# Side-chain changes in a minibinder against quinol monooxygenase YgiN

The surface that the binder covered on its target, quinol monooxygenase YgiN from Pseudonocardiaceae, was made of helical segments and neighbouring loops, with a mixture of nonpolar, polar and charged side chains. The binder was a helical miniprotein of 87 residues. All structures and binding effects described here were computed, and none was measured.

Target sequence: MILTITELLVVPGAEAEFLIAVDKALPELLGAAGCHSARLVRCTSAPERFVLLSEWATLESHTEDFYRSEAFLRWRDAVSEHLCEPPRVEHAEDLTGLITR

Starting binder sequence: SDLEEAKKILSKTREIWGDILFNEELEFPKDFVKEMQVRSSKILKLISKAIKSGDSKKIKRIRRQAKKKLKIFKKFYEKEVKELKKQ

A model of the two together, with the target as the first chain:
Amino acid sequence: MILTITELLVVPGAEAEFLIAVDKALPELLGAAGCHSARLVRCTSAPERFVLLSEWATLESHTEDFYRSEAFLRWRDAVSEHLCEPPRVEHAEDLTGLITR
Amino acid sequence: SDLEEAKKILSKTREIWGDILFNEELEFPKDFVKEMQVRSSKILKLISKAIKSGDSKKIKRIRRQAKKKLKIFKKFYEKEVKELKKQ
């Protein structure tokens, strides 16, 4: 299980429009083969900074299968309109099951 | 149709801007990204408003204006891609 951490910097003042765009596009992400979940969070001290947390069956399901899909292009296009810099993407192994429930 | 051409301009603008943001091979300079954000926003606002209006005369006029802006936007993008690939 891979957790993908996507940091999204929104144009200041466009946060509400960004959230509407993400809400409409979220099915493209959640419907992707290998995607198990998605959660969007906002930095409490920086309201223009968001983090998308998504779970994937394998790294390949995100980095190859999803990235090459038409669903990704629709997701990308939807969220890009309100971003002011390239997202920062990190892939991590979820160790929660090894340390806690 | 003018509506179909307007939708193509919208789609192409989104494609280029999305590539600038999500390109896996190239890292676009911050000042370039800032400039292109402004340019893409202007095109998207113009063409989206025209499409939503449903007014064929407005769509025709705005489509021509947006197409000119798209040509410049695309030219800047292609130039930067070529420059970055040299590095």

Each trial altered the parent sequence, meaning the best design up to that point, and was compared with it.

## 1. Serine in place of Trp17 and tryptophan in place of Phe22

According to the prediction, the variant with serine in place of Trp17 and tryptophan in place of Phe22 bound worse than the parent sequence. Both positions lay in the binder's first helix. Neither design could be placed reliably on the target, so contacts could not explain the loss, and neither change could be blamed alone.

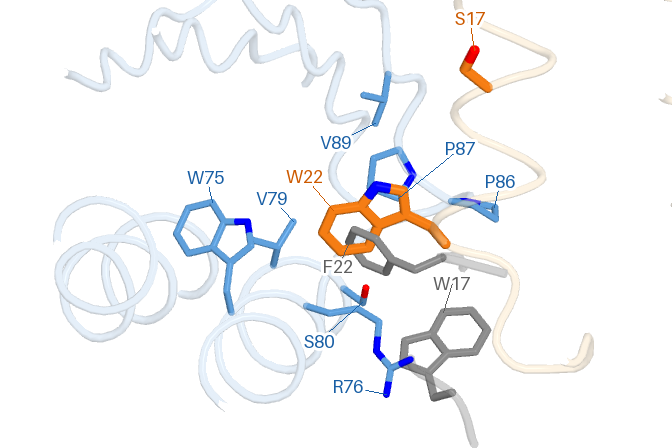
Serine in place of Trp17 and tryptophan in place of Phe22, with old side chains gray, new ones orange and target residues, including Trp75, Arg76, Ser80 and Pro86, blue. Each close-up shows one of several predicted models, with close polar atoms joined by dashes; some don't hold up in repeat predictions, and the text doesn't count them.

## 2. Tyrosine in place of Leu21

With tyrosine in place of Leu21, the binder performed worse in the model than the parent sequence. The change put a larger, hydroxyl-bearing ring on the first helix, but the binding geometry was too uncertain to show why that mattered.

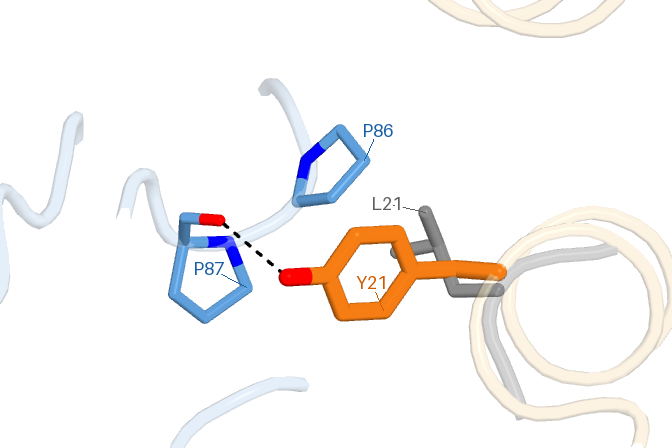
Tyrosine in place of Leu21 near target Pro86 and Pro87, with the old binder laid onto the new pose.

## 3. Phenylalanine in place of Leu44

Phenylalanine in place of Leu44 was predicted to hurt binding. This position in the second helix stayed hydrophobic, so size or shape may have been the difficulty, although no dependable contacts were available to support that reading.

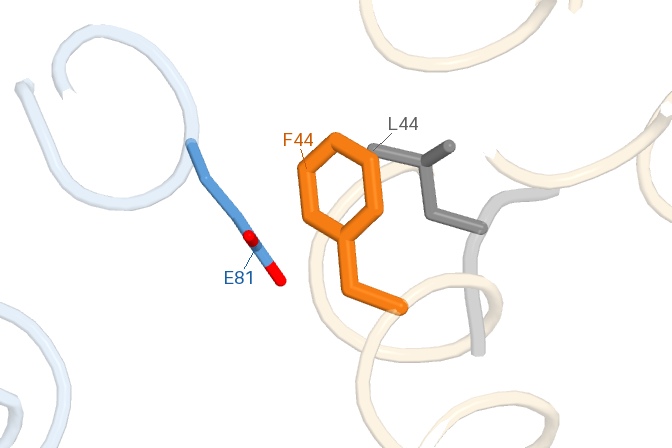
Phenylalanine in place of Leu44, shown with target Glu81.

## 4. Serine in place of Phe22

Once serine was introduced in place of Phe22, the design became a weaker binder in the calculation. Its position on the target remained unsettled. Serine offers far less nonpolar surface than phenylalanine and is a poorer helix former, and either could have contributed.

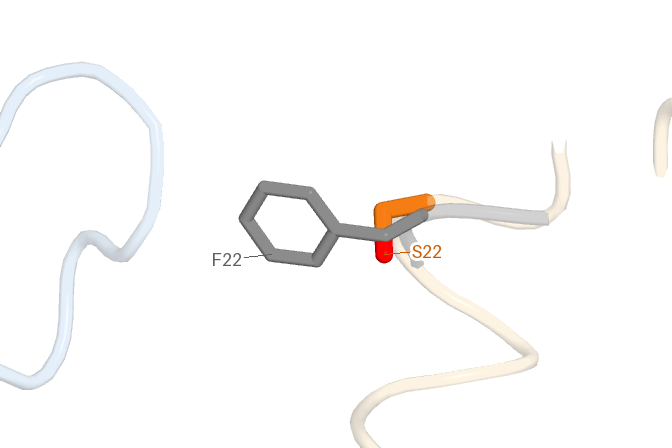
Serine in place of Phe22, with the old binder overlaid on the new pose and no target residue close enough to draw.

## 5. Phenylalanine in place of Gln37

The variant with phenylalanine in place of Gln37 looked, in the model, like a worse binder than the parent sequence. A flexible polar amide on the second helix gave way to a rigid ring, with no reliable picture of what either touched.

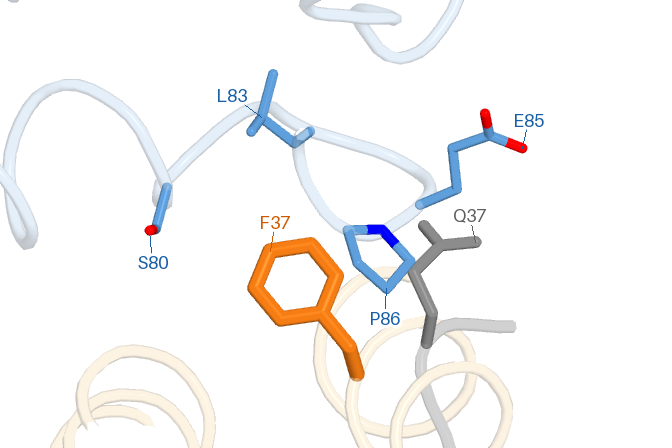
Phenylalanine in place of Gln37 with target Ser80, Leu83, Glu85 and Pro86, the old binder superimposed on the new pose.

## 6. Methionine in place of Gln37

Methionine in place of Gln37 gave a variant predicted to bind worse than the parent sequence. Methionine is much like glutamine in length and flexibility. With two differently shaped nonpolar replacements faring poorly, the amide's polarity may have been useful, though the uncertain placement left this unconfirmed.

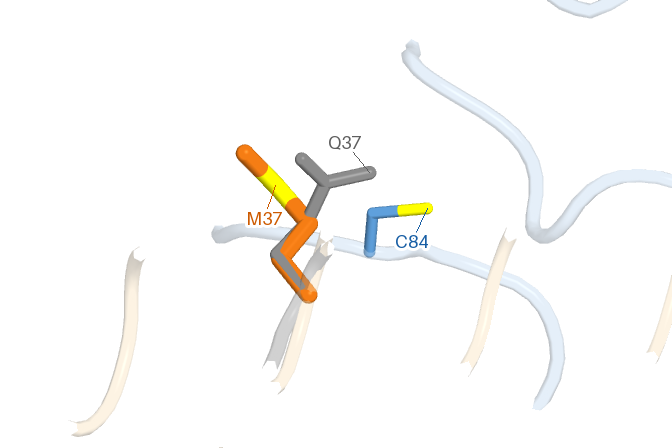
Methionine in place of Gln37 near target Cys84, with the old binder laid onto the new pose.

## 7. Tyrosine in place of Phe22 and phenylalanine in place of Leu44

Against the target, the variant with tyrosine in place of Phe22 and phenylalanine in place of Leu44 was computed to perform worse than the parent sequence. No trustworthy contacts emerged. Because the change at position 44 had already been unfavorable alone, the pair said little about tyrosine.

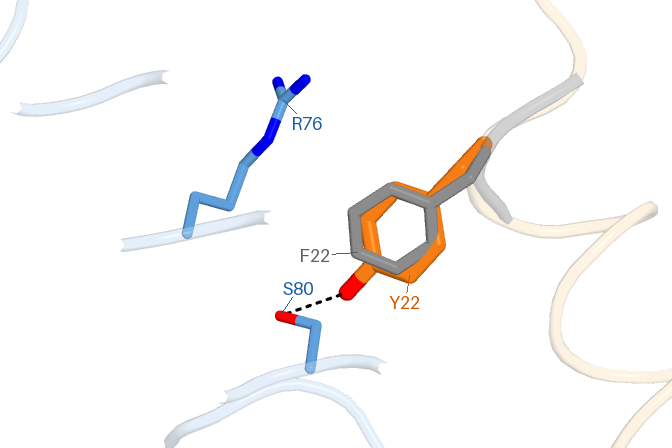
Tyrosine in place of Phe22 with target Arg76 and Ser80, the old binder overlaid on the new pose.

## 8. Proline in place of Phe22

Proline in place of Phe22 hurt predicted binding. Proline lacks the backbone amide hydrogen that helices use for hydrogen bonding, so it may have disturbed the first helix as well as removing the aromatic ring. The modelled complex was too uncertain to tell.

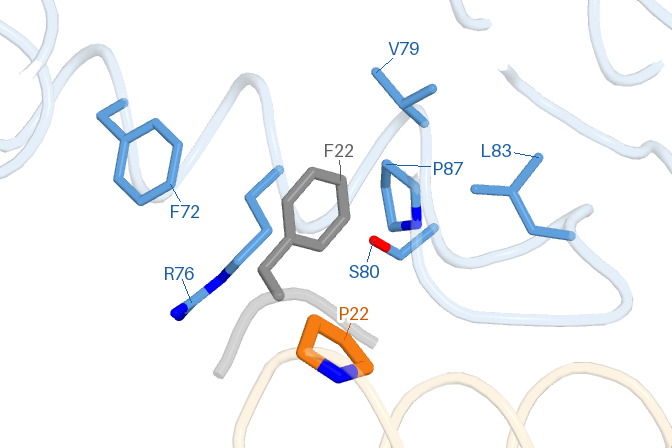
Proline in place of Phe22, shown with target residues including Phe72, Arg76, Leu83 and Pro87.

## 9. Alanine in place of Trp17

With alanine in place of Trp17, the design was expected to become a weaker binder. Alanine suits helices well, which suggested that the cost came from losing the large ring. Neither design had a well-defined interface against which to check this.

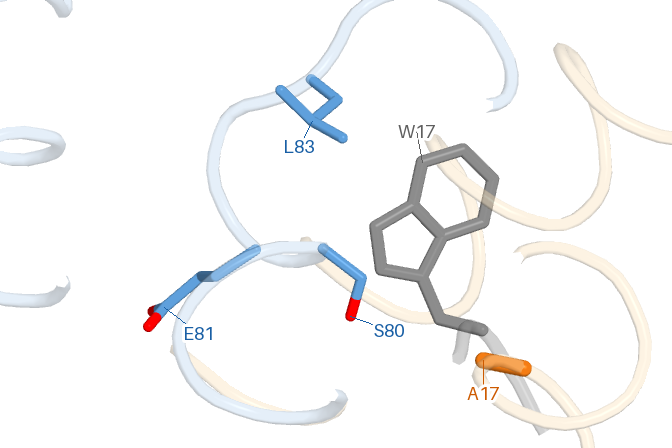
Alanine in place of Trp17, shown with target Ser80, Glu81 and Leu83.

## 10. Histidine in place of Leu21

The variant with histidine in place of Leu21 looked like a worse binder than the parent sequence in the prediction. Its docking was again unresolved. Like tyrosine, histidine brought a ring with polar atoms, so the position may have preferred an aliphatic side chain.

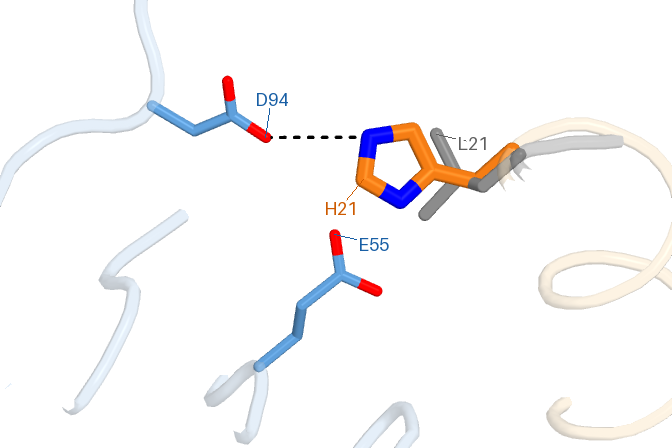
Histidine in place of Leu21 with target Glu55 and Asp94, the old binder superimposed on the new pose.

## 11. Isoleucine in place of Phe22

According to the calculation, isoleucine in place of Phe22 made the variant bind worse than the parent sequence, which was still the starting design. Contacts offered no explanation, but taken with the serine and proline results, this suggested that phenylalanine's ring supplied something that hydrophobicity alone did not.

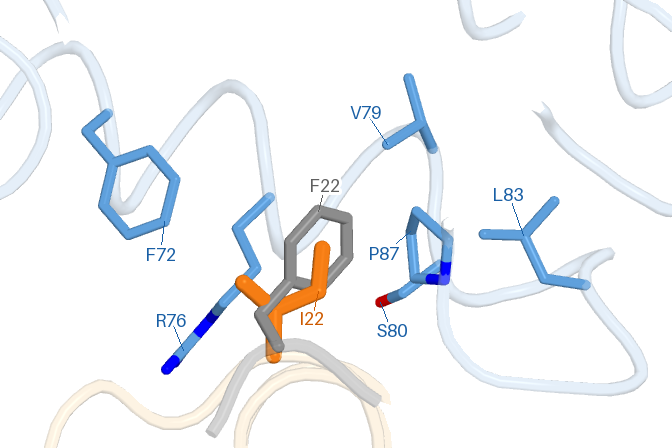
Isoleucine in place of Phe22, shown with target residues including Phe72, Arg76, Leu83 and Pro87.

## 12. Arginine in place of Glu24

With arginine in place of Glu24, the variant was predicted to perform far better against the target than the parent sequence. Where the parent had lacked a reliable binding mode, Arg24, in the loop after the binder's first helix, now hydrogen-bonded to the backbone of target Thr63 and lay against target Tyr67.

Arginine can donate hydrogen bonds to a backbone carbonyl, which a glutamate carboxylate cannot, and its flat, positive end suits aromatic rings. These contacts probably anchored the loop, and the charge reversal may also have suited a site containing several acidic residues. The variant became the parent sequence.

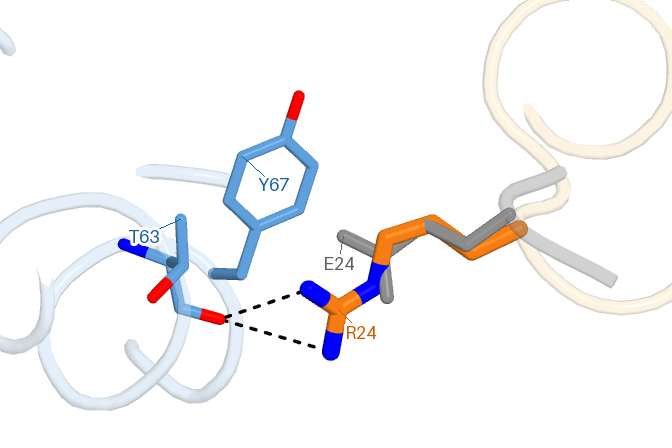
Arginine in place of Glu24, shown with target Thr63 and Tyr67.

## 13. Tyrosine in place of Trp17

Tyrosine in place of Trp17 helped binding in the model. The tryptophan had rested on target Ser80 and hydrogen-bonded to its backbone. Tyrosine packed against both Ser80 and Glu81 of the target and bonded instead to the backbone of target Leu83.

Its hydroxyl apparently reached the target's loop while its ring still covered the helix. Binder Arg14 lost its packing against target Asp77, but the balance was favorable, and Tyr17 was carried forward with Arg24.

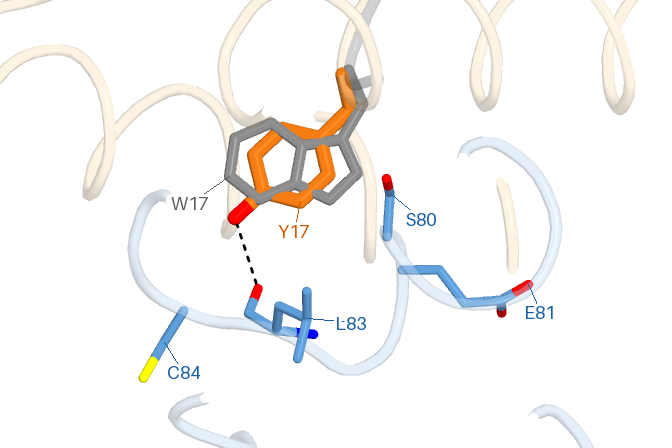
Tyrosine in place of Trp17, shown with target Ser80, Glu81, Leu83 and Cys84.

## 14. Isoleucine in place of Val33 and lysine in place of Ser48

Once isoleucine stood in place of Val33 and lysine in place of Ser48, the design became a tighter binder by prediction. Both lay in the second helix. Val33 had only grazed target Cys84 and Pro86, whereas the slightly larger isoleucine settled against Pro86. Ser48 had made no lasting contact with the target, whereas lysine formed a salt bridge with target Glu81.

Each longer side chain seemed to close a gap, but neither was tried alone, so the gain belonged to the pair. Both were kept.

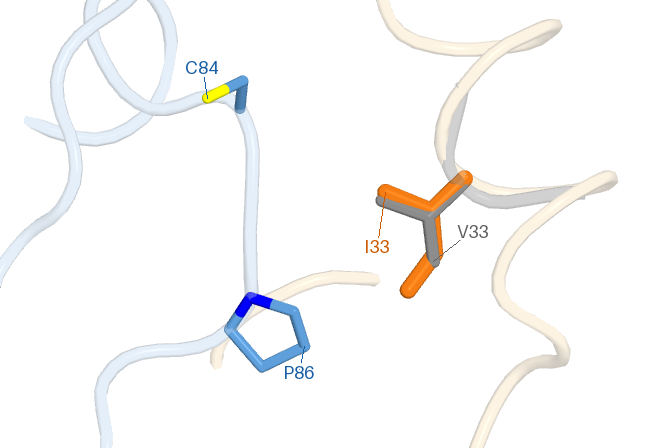
Isoleucine in place of Val33, shown with target Cys84 and Pro86.

## 15. Isoleucine in place of Leu44

The variant with isoleucine in place of Leu44 looked, as computed, like neither a better nor a worse binder than the parent sequence. Both isomers leaned on target Glu81. The position seemed to accept either medium-sized aliphatic group, whereas the bulkier phenylalanine had fared worse in the starting design. Leu44 stayed.

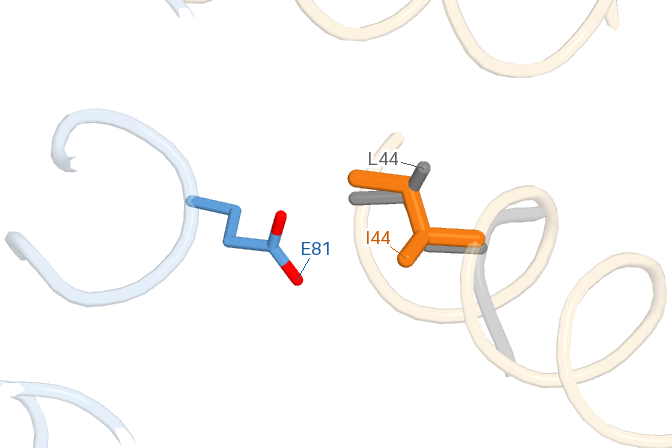
Isoleucine in place of Leu44, shown with target Glu81.

## 16. Lysine in place of Asp19

With lysine in place of Asp19, the variant was predicted to bind worse than the parent sequence. At this first-helix position, both side chains only brushed target Arg76, so direct contacts did not account for the loss. A positive charge near that arginine may have turned a mild attraction into repulsion. Asp19 was retained.

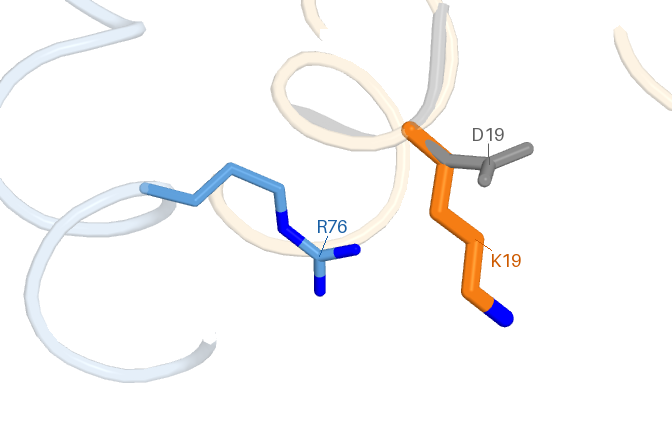
Lysine in place of Asp19, shown with target Arg76.

## What this target wants from a binder

The best design carried Tyr17, Arg24, Ile33 and Lys48. It was predicted to bind far better than the starting design, and its interface was modelled with confidence.

Final binder sequence: SDLEEAKKILSKTREIYGDILFNRELEFPKDFIKEMQVRSSKILKLIKKAIKSGDSKKIKRIRRQAKKKLKIFKKFYEKEVKELKKQ

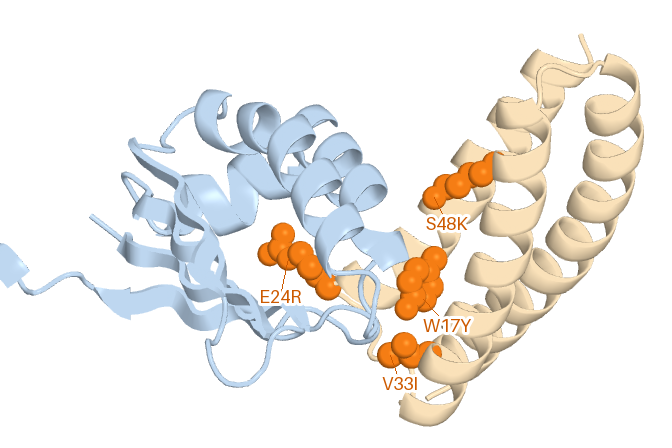
The whole final complex, with the target pale blue, the binder pale orange and the side chains that differ from the start as orange spheres.

The predictions favored arginine at binder position 24, reaching target Thr63 and Tyr67, and tyrosine at 17, covering target Ser80 and Glu81. Each combined packing with a hydrogen bond to the target's backbone.

They also favored nonpolar side chains at binder positions 21, 22 and 33. Leu21 lay across target Ser80, Leu83, Glu85 and Pro86, Phe22 nestled among target Phe72, Arg76, Leu83 and Pro87, and Ile33 met target Pro86. Glutamine was preferred at 37, where it touched target Val11. Around target Glu81, the favored design placed positive Arg14 and Lys48 in salt bridges, with leucine or isoleucine serving equally at 44.

The predictions argued against lysine at binder position 19. They also disfavored alanine at 17, polar rings at 21, serine, proline or isoleucine at 22, phenylalanine or methionine at 37, and phenylalanine at 44, although those comparisons involved designs without a settled position on the target and deserve more caution.